User: The target is a lysozyme inhibitor LprI-like N-terminal domain-containing protein from Cognatishimia: MRILTFLLALLAAPVVADDLDCSNAMTQQAMNQCAHASYELADEELNRAYKLAVAQAREMDEYLQDGEEPAVTLLRDAQRAWIAFRDKACEVDSLVVRGGSMQPLIYAGCLEQQTRARTESLLAFAKGML

The starting antibody Fv, numbered sequentially along each chain, is: VH: EVQLVQSGAEVKKPGSSVKVSCKASGGTFSNFVISWVRQAPGQGLEWMGGYIISNGKANYAQKFQGRVTITADESTSTAYMELSSLRSEDTAVYYCARVYNDYYYTGSFYPNPLDYWGQGTLVTVSS VL: DIQMTQSPSSLSASVGDRVTITCRASQSILVLLNWYQQKPGKAPKLLIYDASRLQSGVPSRFSGSGSGTDFTLTISSLQPEDFATYYCQQDYSAPLTFGQGTKLEIK

Modelled complex:
């Protein structure tokens, strides 16, 4: 995806950067766009956290014994399952406003919340608690 | 082993466009992110943009936004960078480089290094 | 954009010397800093990724350290083939940005 997140991240930065002002979003369309931008920022943080978690898993795998599943493989499989869960769970959450112009807002807010929670879990793993 | 082989040198006139190809071999192309980096004569490295093969998303440096288009063709394992409205200051060597995506990242930016590079393509813009 | 500033811009050293090149980011980039070597007429080659991890096939005399904003590339005993230009690069956020380069020349 082109950095729509980049444009909306600029809206979270100095005021002079863009037409969309997320401190002052007044229409449903503007609110939906701002919620999506906030999710995209959370997604970038997730990707950084995941990279650090993979690095930790690689270090654990230096001590891998015969017959053990690699930590990198387990982490990768968990992340894949989590992405699928997040997307479907947030689809369901948005059904409270099914068919309305607010549905993208609820969906993006759910994605952001789930993504920030996963980021915290990945960072805890990456800090070498194991 | 991953290899990236780029199209040959080009001489272009100001105002025209250039399209540089980058053919990958080795690895699983659908897992790649291809970045384009240029280097003007005697200068440093400048990132232009990237393209995530698995989801088709591109991102571009603001300096090139509106002039650069990065695409890929999975059937030929080839990435492309097209730069339009060429000026003399666009004279540079253009490199493609891979960011490997064997980690389940999402979205439009993957924080991995550029581990394999093409040989570079000299584009000269002169009247 | 995250600015990357390398020091020194150029350096002369003798074979066998210990060489240190530094890189400073304009904001914290955690450990998301890579080092590349480029010889004249050639593409850059990845040396170090994630601040301190040695790329496969790179001699162990190369090492990296740092986190946050300050990073260091060290060559413990300089060899004739190490004369090149060295670049740091952040992949913390787009746009990817490189330092201006450090040219390492034989004395």
């Amino acid at each position: 995806m082109r950095i729509l997140t980049f444009l909306l991240a600029l809206l979270a930065a100095p005021v002079v950067a863009d037409d969309l002002d997320c401190s002052n979003a007044m229409t449903q369309q503007a609110m939906n766009q701002c919620a999506h931008a906030s999710y995209e920022l959370a997604d970038e943080e997730l990707n950084r956290a995941y990279k650090l978690a993979v690095a930790q898993a690689r270090e654990m795998d230096e001590y891998l014994q015969d017959g053990e599943e690699p930590a990198v493989t387990l982490l990768r499989d968990a992340q894949r399952a989590w992405i699928a869960f997040r997307d479907k769970a947030c689809e369901v959450d948005s059904l409270v406003v099914r068919g309305g112009s607010m549905q993208p807002l609820i969906y993006a807010g759910c994605l952001e919340q789930q993504t920030r929670a996963r980021t915290e879990s990945l960072l805890a793993f990456a800090k070498g608690m194991l | 082993e991953v290899q990236l082989v780029q199209s040959g040198a080009e001489v272009k006139k100001p105002g025209s466009s250039v399209k540089v190809s980058c053919k990958a071999s080795g690895g699983t192309f659908s897992n790649f992110v291809i970045s384009w980096v240029r280097q003007a004569p005697g200068q440093g490295l400048e990132w232009m943009g990237g393209y995530i093969i698995s989801n088709g998303k591109a991102n571009y440096a603001q300096k090139f936004q509106g002039r650069v288009t990065i695409t890929a063709d999975e059937s030929t394992s080839t990435a492309y960078m097209e730069l339009s409205s060429l000026r003399s200051e666009d004279t540079a060597v253009y490199y493609c480089a891979r960011v490997y995506n064997d980690y389940y990242y999402t979205g439009s930016f993957y924080p991995n290094p550029l581990d394999y590079w093409g040989q570079g393509t000299l584009v000269t813009v002169s009247s | 954009d995250i600015q990357m500033t390398q020091s020194p811009s150029s350096l002369s050293a003798s074979v066998g010397d210990r060489v240190t090149i530094t890189c400073r980011a304009s904001q914290s980039i955690l450990v998301l800093l890579n080092w590349y070597q480029q010889k004249p007429g050639k593409a850059p080659k990845l040396l170090i990724y994630d601040a301190s991890r040695l790329q496969s096939g790179v001699p162990s005399r190369f090492s990296g350290s740092g986190s946050g904003t300050d990073f260091t590339l060290t060559i413990s005993s300089l060899q004739p083939e190490d004369f090149a230009t060295y670049y740091c690069q952040q992949d913390y956020s787009a746009p990817l940005t490189f330092g201006q380069g450090t040219k390492l020349e034989i004395k």

What is the site like?

Reply: It is helical and highly charged. Heavy-chain CDR-H3 lies across target Asn47, Tyr50, Lys51 and Arg80, while the light-chain loops meet target Arg48, Lys51 and Glu59. All structures and binding effects here come from computation, not measurement.

User: What do heavy-chain p.Asn59Lys and light-chain p.Arg53Ser and p.Ser93Tyr do together?

Reply: Predicted binding is weaker. Heavy-chain Lys59 gains a salt bridge to target Glu44, and light-chain Tyr93 rests against target Arg48, but light-chain position 53 loses its bridge to target Glu59. That loss may outweigh the gains, though the mutations are not separated.

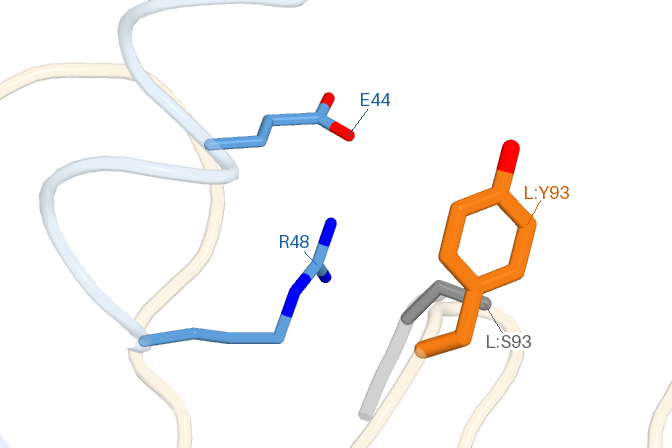
Light-chain p.Ser93Tyr is shown with target Glu44 and Arg48, the old side chain gray, the new one orange and the target residues blue. Here and below, any dashes link polar atoms that lie close in one sampled model; the discussion ignores those that don't recur across predictions.

User: What about heavy-chain p.Tyr110Trp?

Reply: Predicted binding is essentially unchanged, so the starting sequence remains the working design. Either ring only grazes target Asn47, and a new backbone hydrogen bond from heavy-chain Gly107 to target Asp43 brings no evident benefit.

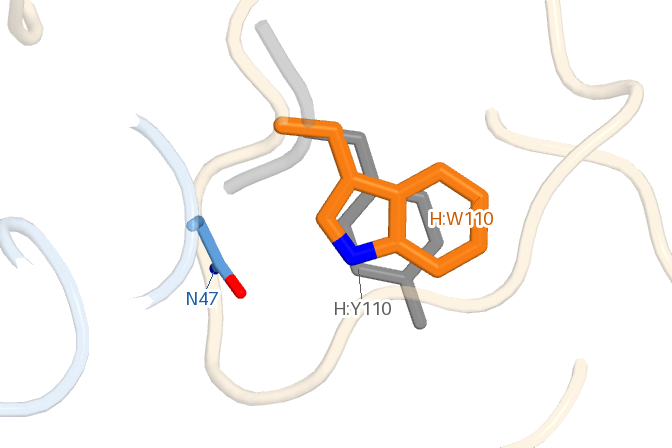
Heavy-chain p.Tyr110Trp is shown with target Asn47.

User: And heavy-chain p.Ser108Asp and p.Asn112Lys with light-chain p.Tyr49Met?

Reply: This variant is computed to be highly unfavorable. It has no reliable pose, so its contacts are unknown. Heavy-chain Ser108 originally sits near target Asp43, and heavy-chain Asn112 hydrogen-bonds to target Lys51, so both replacements could bring like charges together. Light-chain Tyr49 has no stable contact to lose.

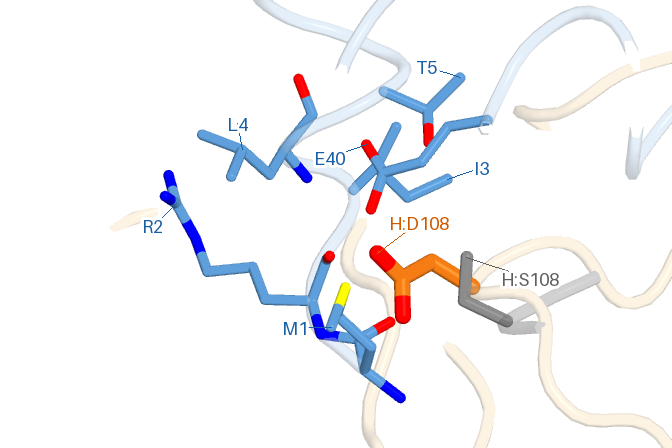
Heavy-chain p.Ser108Asp is overlaid on the earlier pose, with target Glu40 and Met1 through Thr5.

User: How does light-chain p.Tyr92Phe fare?

Reply: It is computed to be neutral and is not kept. Both residues lie against target Arg48 and hydrogen-bond to it through the backbone, suggesting that the hydroxyl matters little.

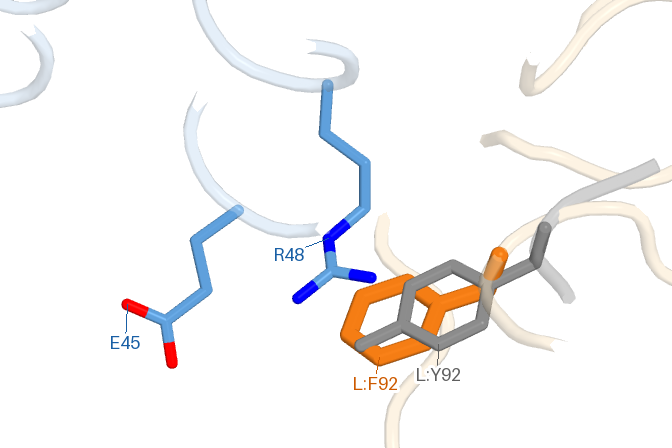
Light-chain p.Tyr92Phe appears with target Glu45 and Arg48.

User: What about heavy-chain p.Tyr110Trp and p.Pro113Tyr with light-chain p.Val31Ile?

Reply: The modelled interface improves greatly, and this becomes the working design. Three marginal contacts give way to firmer ones: heavy-chain Trp110 packs against target Asn47, heavy-chain Tyr113 hydrogen-bonds to target Arg58, and the larger light-chain Ile31 meets hydrophobic target Leu52. The pose shifts, engaging heavy-chain Asp102 with target Tyr50 and Arg80 while heavy-chain Tyr105 loses its packing. The tryptophan alone is neutral, so the gain appears to need one or both of the other mutations.

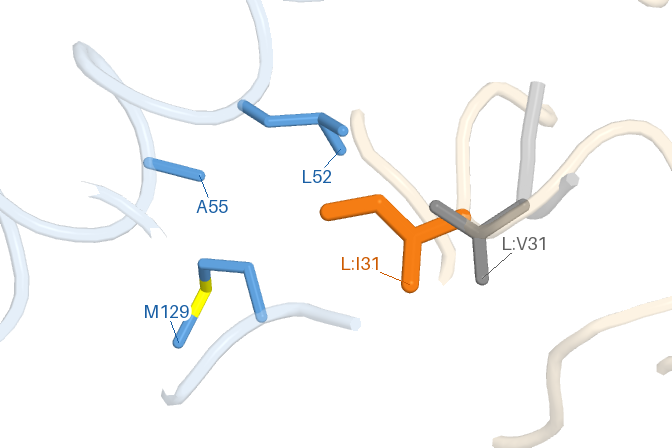
Light-chain p.Val31Ile is shown with target Leu52, Ala55 and Met129.

User: And heavy-chain p.Ser108Gly and p.Trp110Tyr with light-chain p.Ile31Val?

Reply: Predicted binding is much weaker. The pose moves, light-chain Leu30 and Val31 loosen from target Leu52, and target Arg80 and Arg58 lose their bonds to heavy-chain Asp102 and light-chain Asp50, respectively. Heavy-chain Tyr113 may be insufficient without its two partners, but the flexible glycine could also contribute.

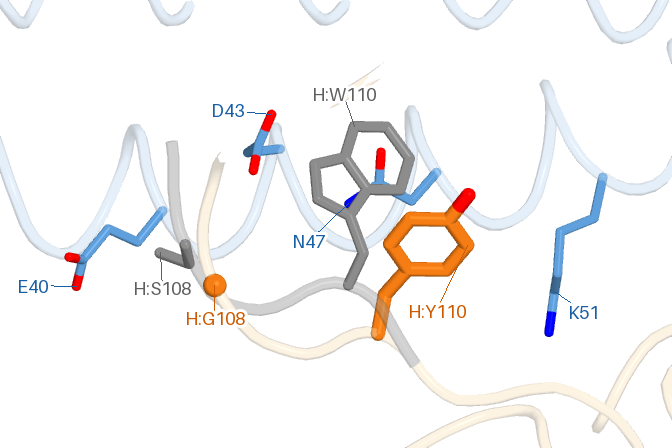
Heavy-chain p.Trp110Tyr and p.Ser108Gly appear with target Glu40, Asp43, Asn47 and Lys51.

User: What does light-chain p.Leu32Asn do?

Reply: The modelled interface deteriorates sharply. Leucine packs against target Lys51, whereas asparagine hardly reaches it. Light-chain Asp91 loses its backbone hydrogen bond to that lysine, although light-chain Asp50 gains a salt bridge to it. The lysine's hydrocarbon stem probably prefers a nonpolar neighbor.

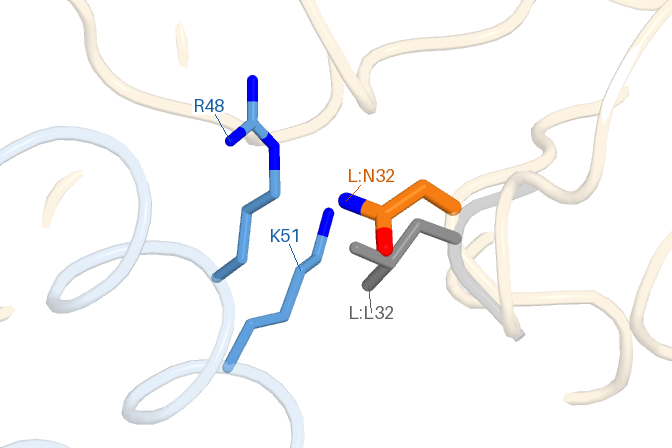
Light-chain p.Leu32Asn is shown with target Arg48 and Lys51.

User: How about heavy-chain p.Tyr104Ser with light-chain p.Gln27Tyr and p.Leu32Trp?

Reply: Predicted binding is far weaker, and no dependable pose emerges. Serine removes the ring that rests on target Arg80, and tryptophan may crowd target Lys51, but both explanations are inferences. Light-chain Gln27 has no persistent contact in the working design.

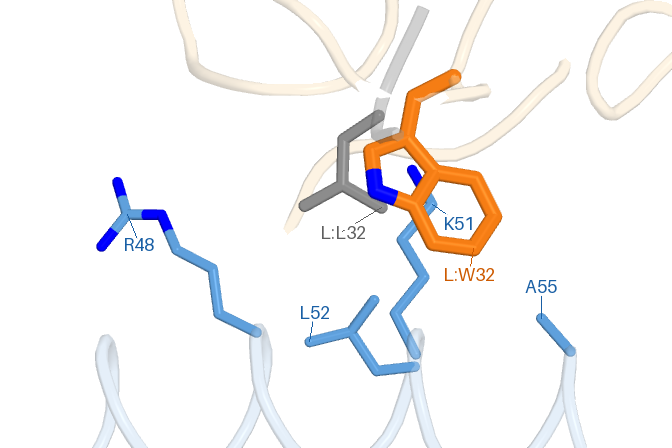
Light-chain p.Leu32Trp appears with target Arg48, Lys51, Leu52 and Ala55.

User: And heavy-chain p.Tyr104Trp and p.Ser108Asp with light-chain p.Leu32Tyr?

Reply: The combination is computed to be strongly unfavorable. The antibody again cannot be placed with confidence. Larger side chains may fit poorly against target Arg80 and Lys51, and the aspartate may repel target Glu40 and Asp43. No single mutation can be blamed.

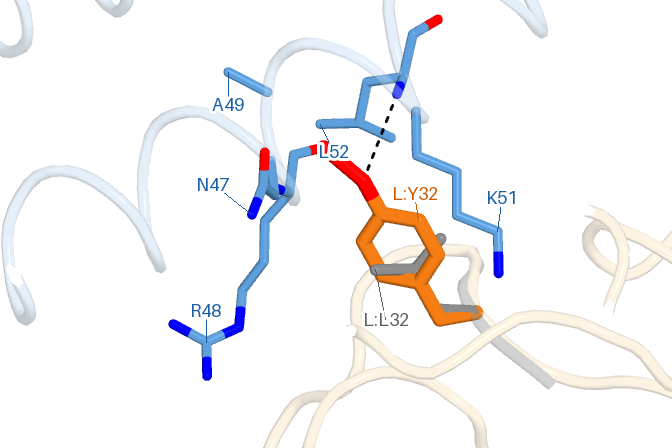
Light-chain p.Leu32Tyr is shown with target residues including Arg48, Lys51 and Leu52.

User: What happens with heavy-chain p.Ser108Lys?

Reply: Predicted binding stays about level, and the working design stands. Serine only brushes target Glu40 and Asp43, while lysine forms a salt bridge with that glutamate, and heavy-chain Trp110 gains contacts with target Asp43 and Glu44. These contacts do not explain the lack of benefit.

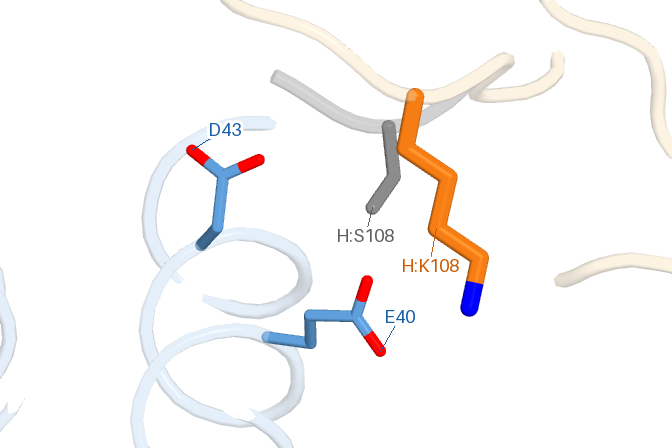
Heavy-chain p.Ser108Lys appears with target Glu40 and Asp43.

User: What about heavy-chain p.Trp110Thr and p.Asn112Glu with light-chain p.Asp91Gln?

Reply: The modelled interface deteriorates. Heavy-chain Thr110 hydrogen-bonds to target Asn47 and heavy-chain Glu112 leans on target Lys51, but neutral light-chain Gln91 keeps only the backbone bond to that lysine, losing the salt bridge. The pose also shifts, and heavy-chain Asp102 loses its bond to target Arg80. The losses plausibly dominate.

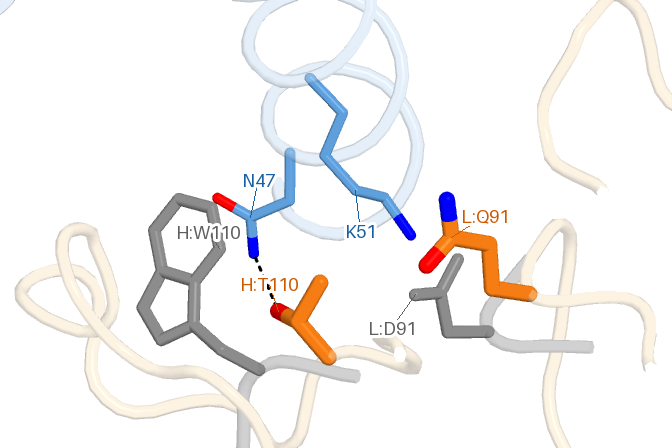
Heavy-chain p.Trp110Thr and light-chain p.Asp91Gln are shown with target Asn47 and Lys51.

User: And heavy-chain p.Asp102Gln?

Reply: This mutation is computed to be very unfavorable. Aspartate packs against and hydrogen-bonds to target Tyr50, with a backbone bond to target Arg80. Glutamine loses all of this and merely skims target Arg76, suggesting that the short carboxylate suits this spot better than a longer, neutral amide.

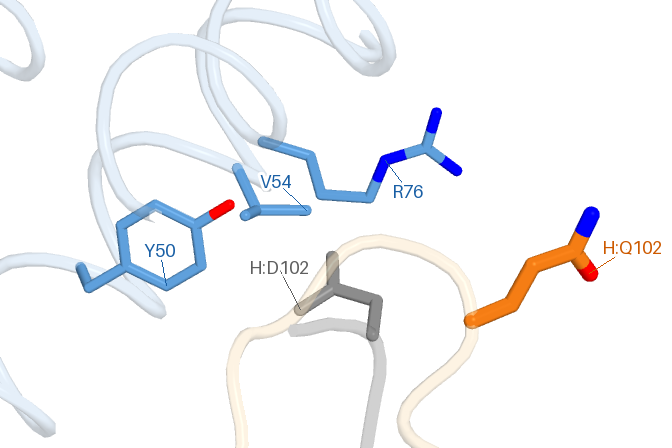
Heavy-chain p.Asp102Gln appears with target Tyr50, Val54 and Arg76.

User: What happens with heavy-chain p.Ser108Arg?

Reply: Predicted binding is stronger, and the variant becomes the working design. Where serine makes only glancing contact, arginine lies along target Glu40 and forms a salt bridge with target Glu44. Heavy-chain Trp110 gains packing and a hydrogen bond with target Asp43. The lysine variant also has the charge and that hydrogen bond, so arginine's reach and flat guanidinium group may make the difference.

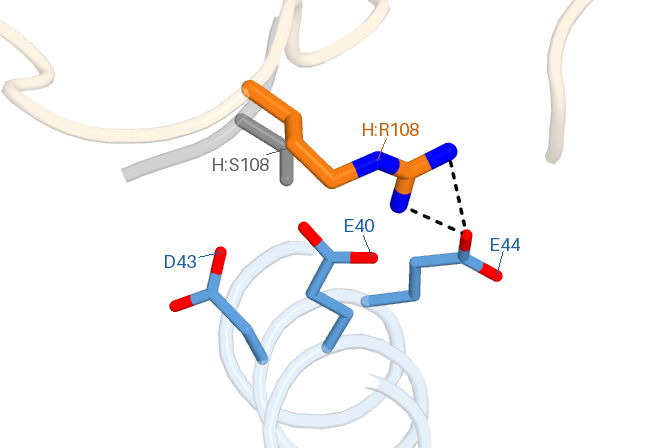
Heavy-chain p.Ser108Arg is shown with target Glu40, Asp43 and Glu44.

User: How about heavy-chain p.Asn101Asp and p.Thr106Val with light-chain p.Tyr92Phe?

Reply: Here predicted binding is weaker. Two previously unengaged heavy-chain positions make contact: Asp101 bridges to target Arg58, and Val106 grazes target Ile83. However, heavy-chain Asp102 loses its packing against target Tyr50, and heavy-chain Trp110 releases target Asp43. Light-chain Phe92 keeps its contacts and is neutral in the starting design, so the heavy-chain mutations are the likelier cause.

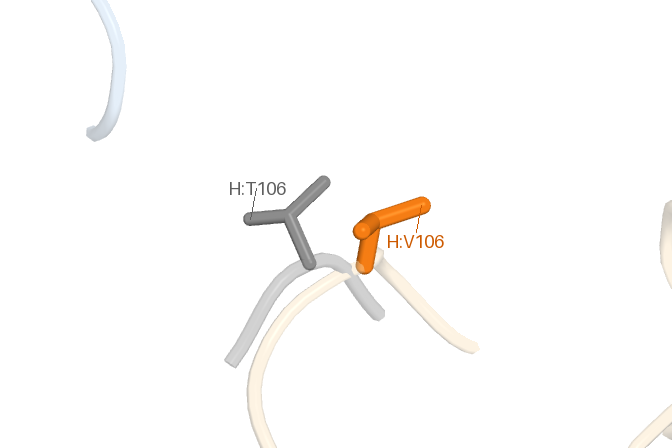
Heavy-chain p.Thr106Val is shown with the old binder overlaid on the new pose and no target residue near enough to draw.

User: Which design is best overall?

Reply: The design carrying heavy-chain p.Ser108Arg, p.Tyr110Trp and p.Pro113Tyr with light-chain p.Val31Ile has a confidently modelled interface and far stronger predicted binding than the start: VH: EVQLVQSGAEVKKPGSSVKVSCKASGGTFSNFVISWVRQAPGQGLEWMGGYIISNGKANYAQKFQGRVTITADESTSTAYMELSSLRSEDTAVYYCARVYNDYYYTGRFWPNYLDYWGQGTLVTVSS VL: DIQMTQSPSSLSASVGDRVTITCRASQSILILLNWYQQKPGKAPKLLIYDASRLQSGVPSRFSGSGSGTDFTLTISSLQPEDFATYYCQQDYSAPLTFGQGTKLEIK

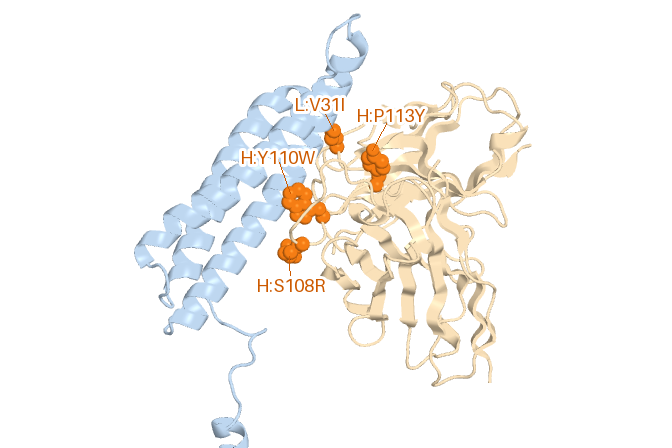
The whole complex shows the target in pale blue, the binder in pale orange and side chains differing from the start as orange spheres.

User: What does this target want from a binder?

Reply: The predictions favor arginine at heavy-chain 108 against target Glu40 and Glu44, a short acid at heavy-chain 102 beside target Tyr50 and Arg80, and leucine at light-chain 32 against target Lys51. Single mutations support each of these.

Combined variants suggest tryptophan at heavy-chain 110 over target Asp43 and Asn47, tyrosine at heavy-chain 113 for target Arg58, isoleucine at light-chain 31 for target Leu52 and Met129, and aspartate at light-chain 91 for target Lys51.

The predictions disfavor asparagine at light-chain 32 and glutamine at heavy-chain 102 and, less certainly, bulky rings at light-chain 32 or an acid at heavy-chain 108. They also favor preserving existing contacts over trading them for a new salt bridge.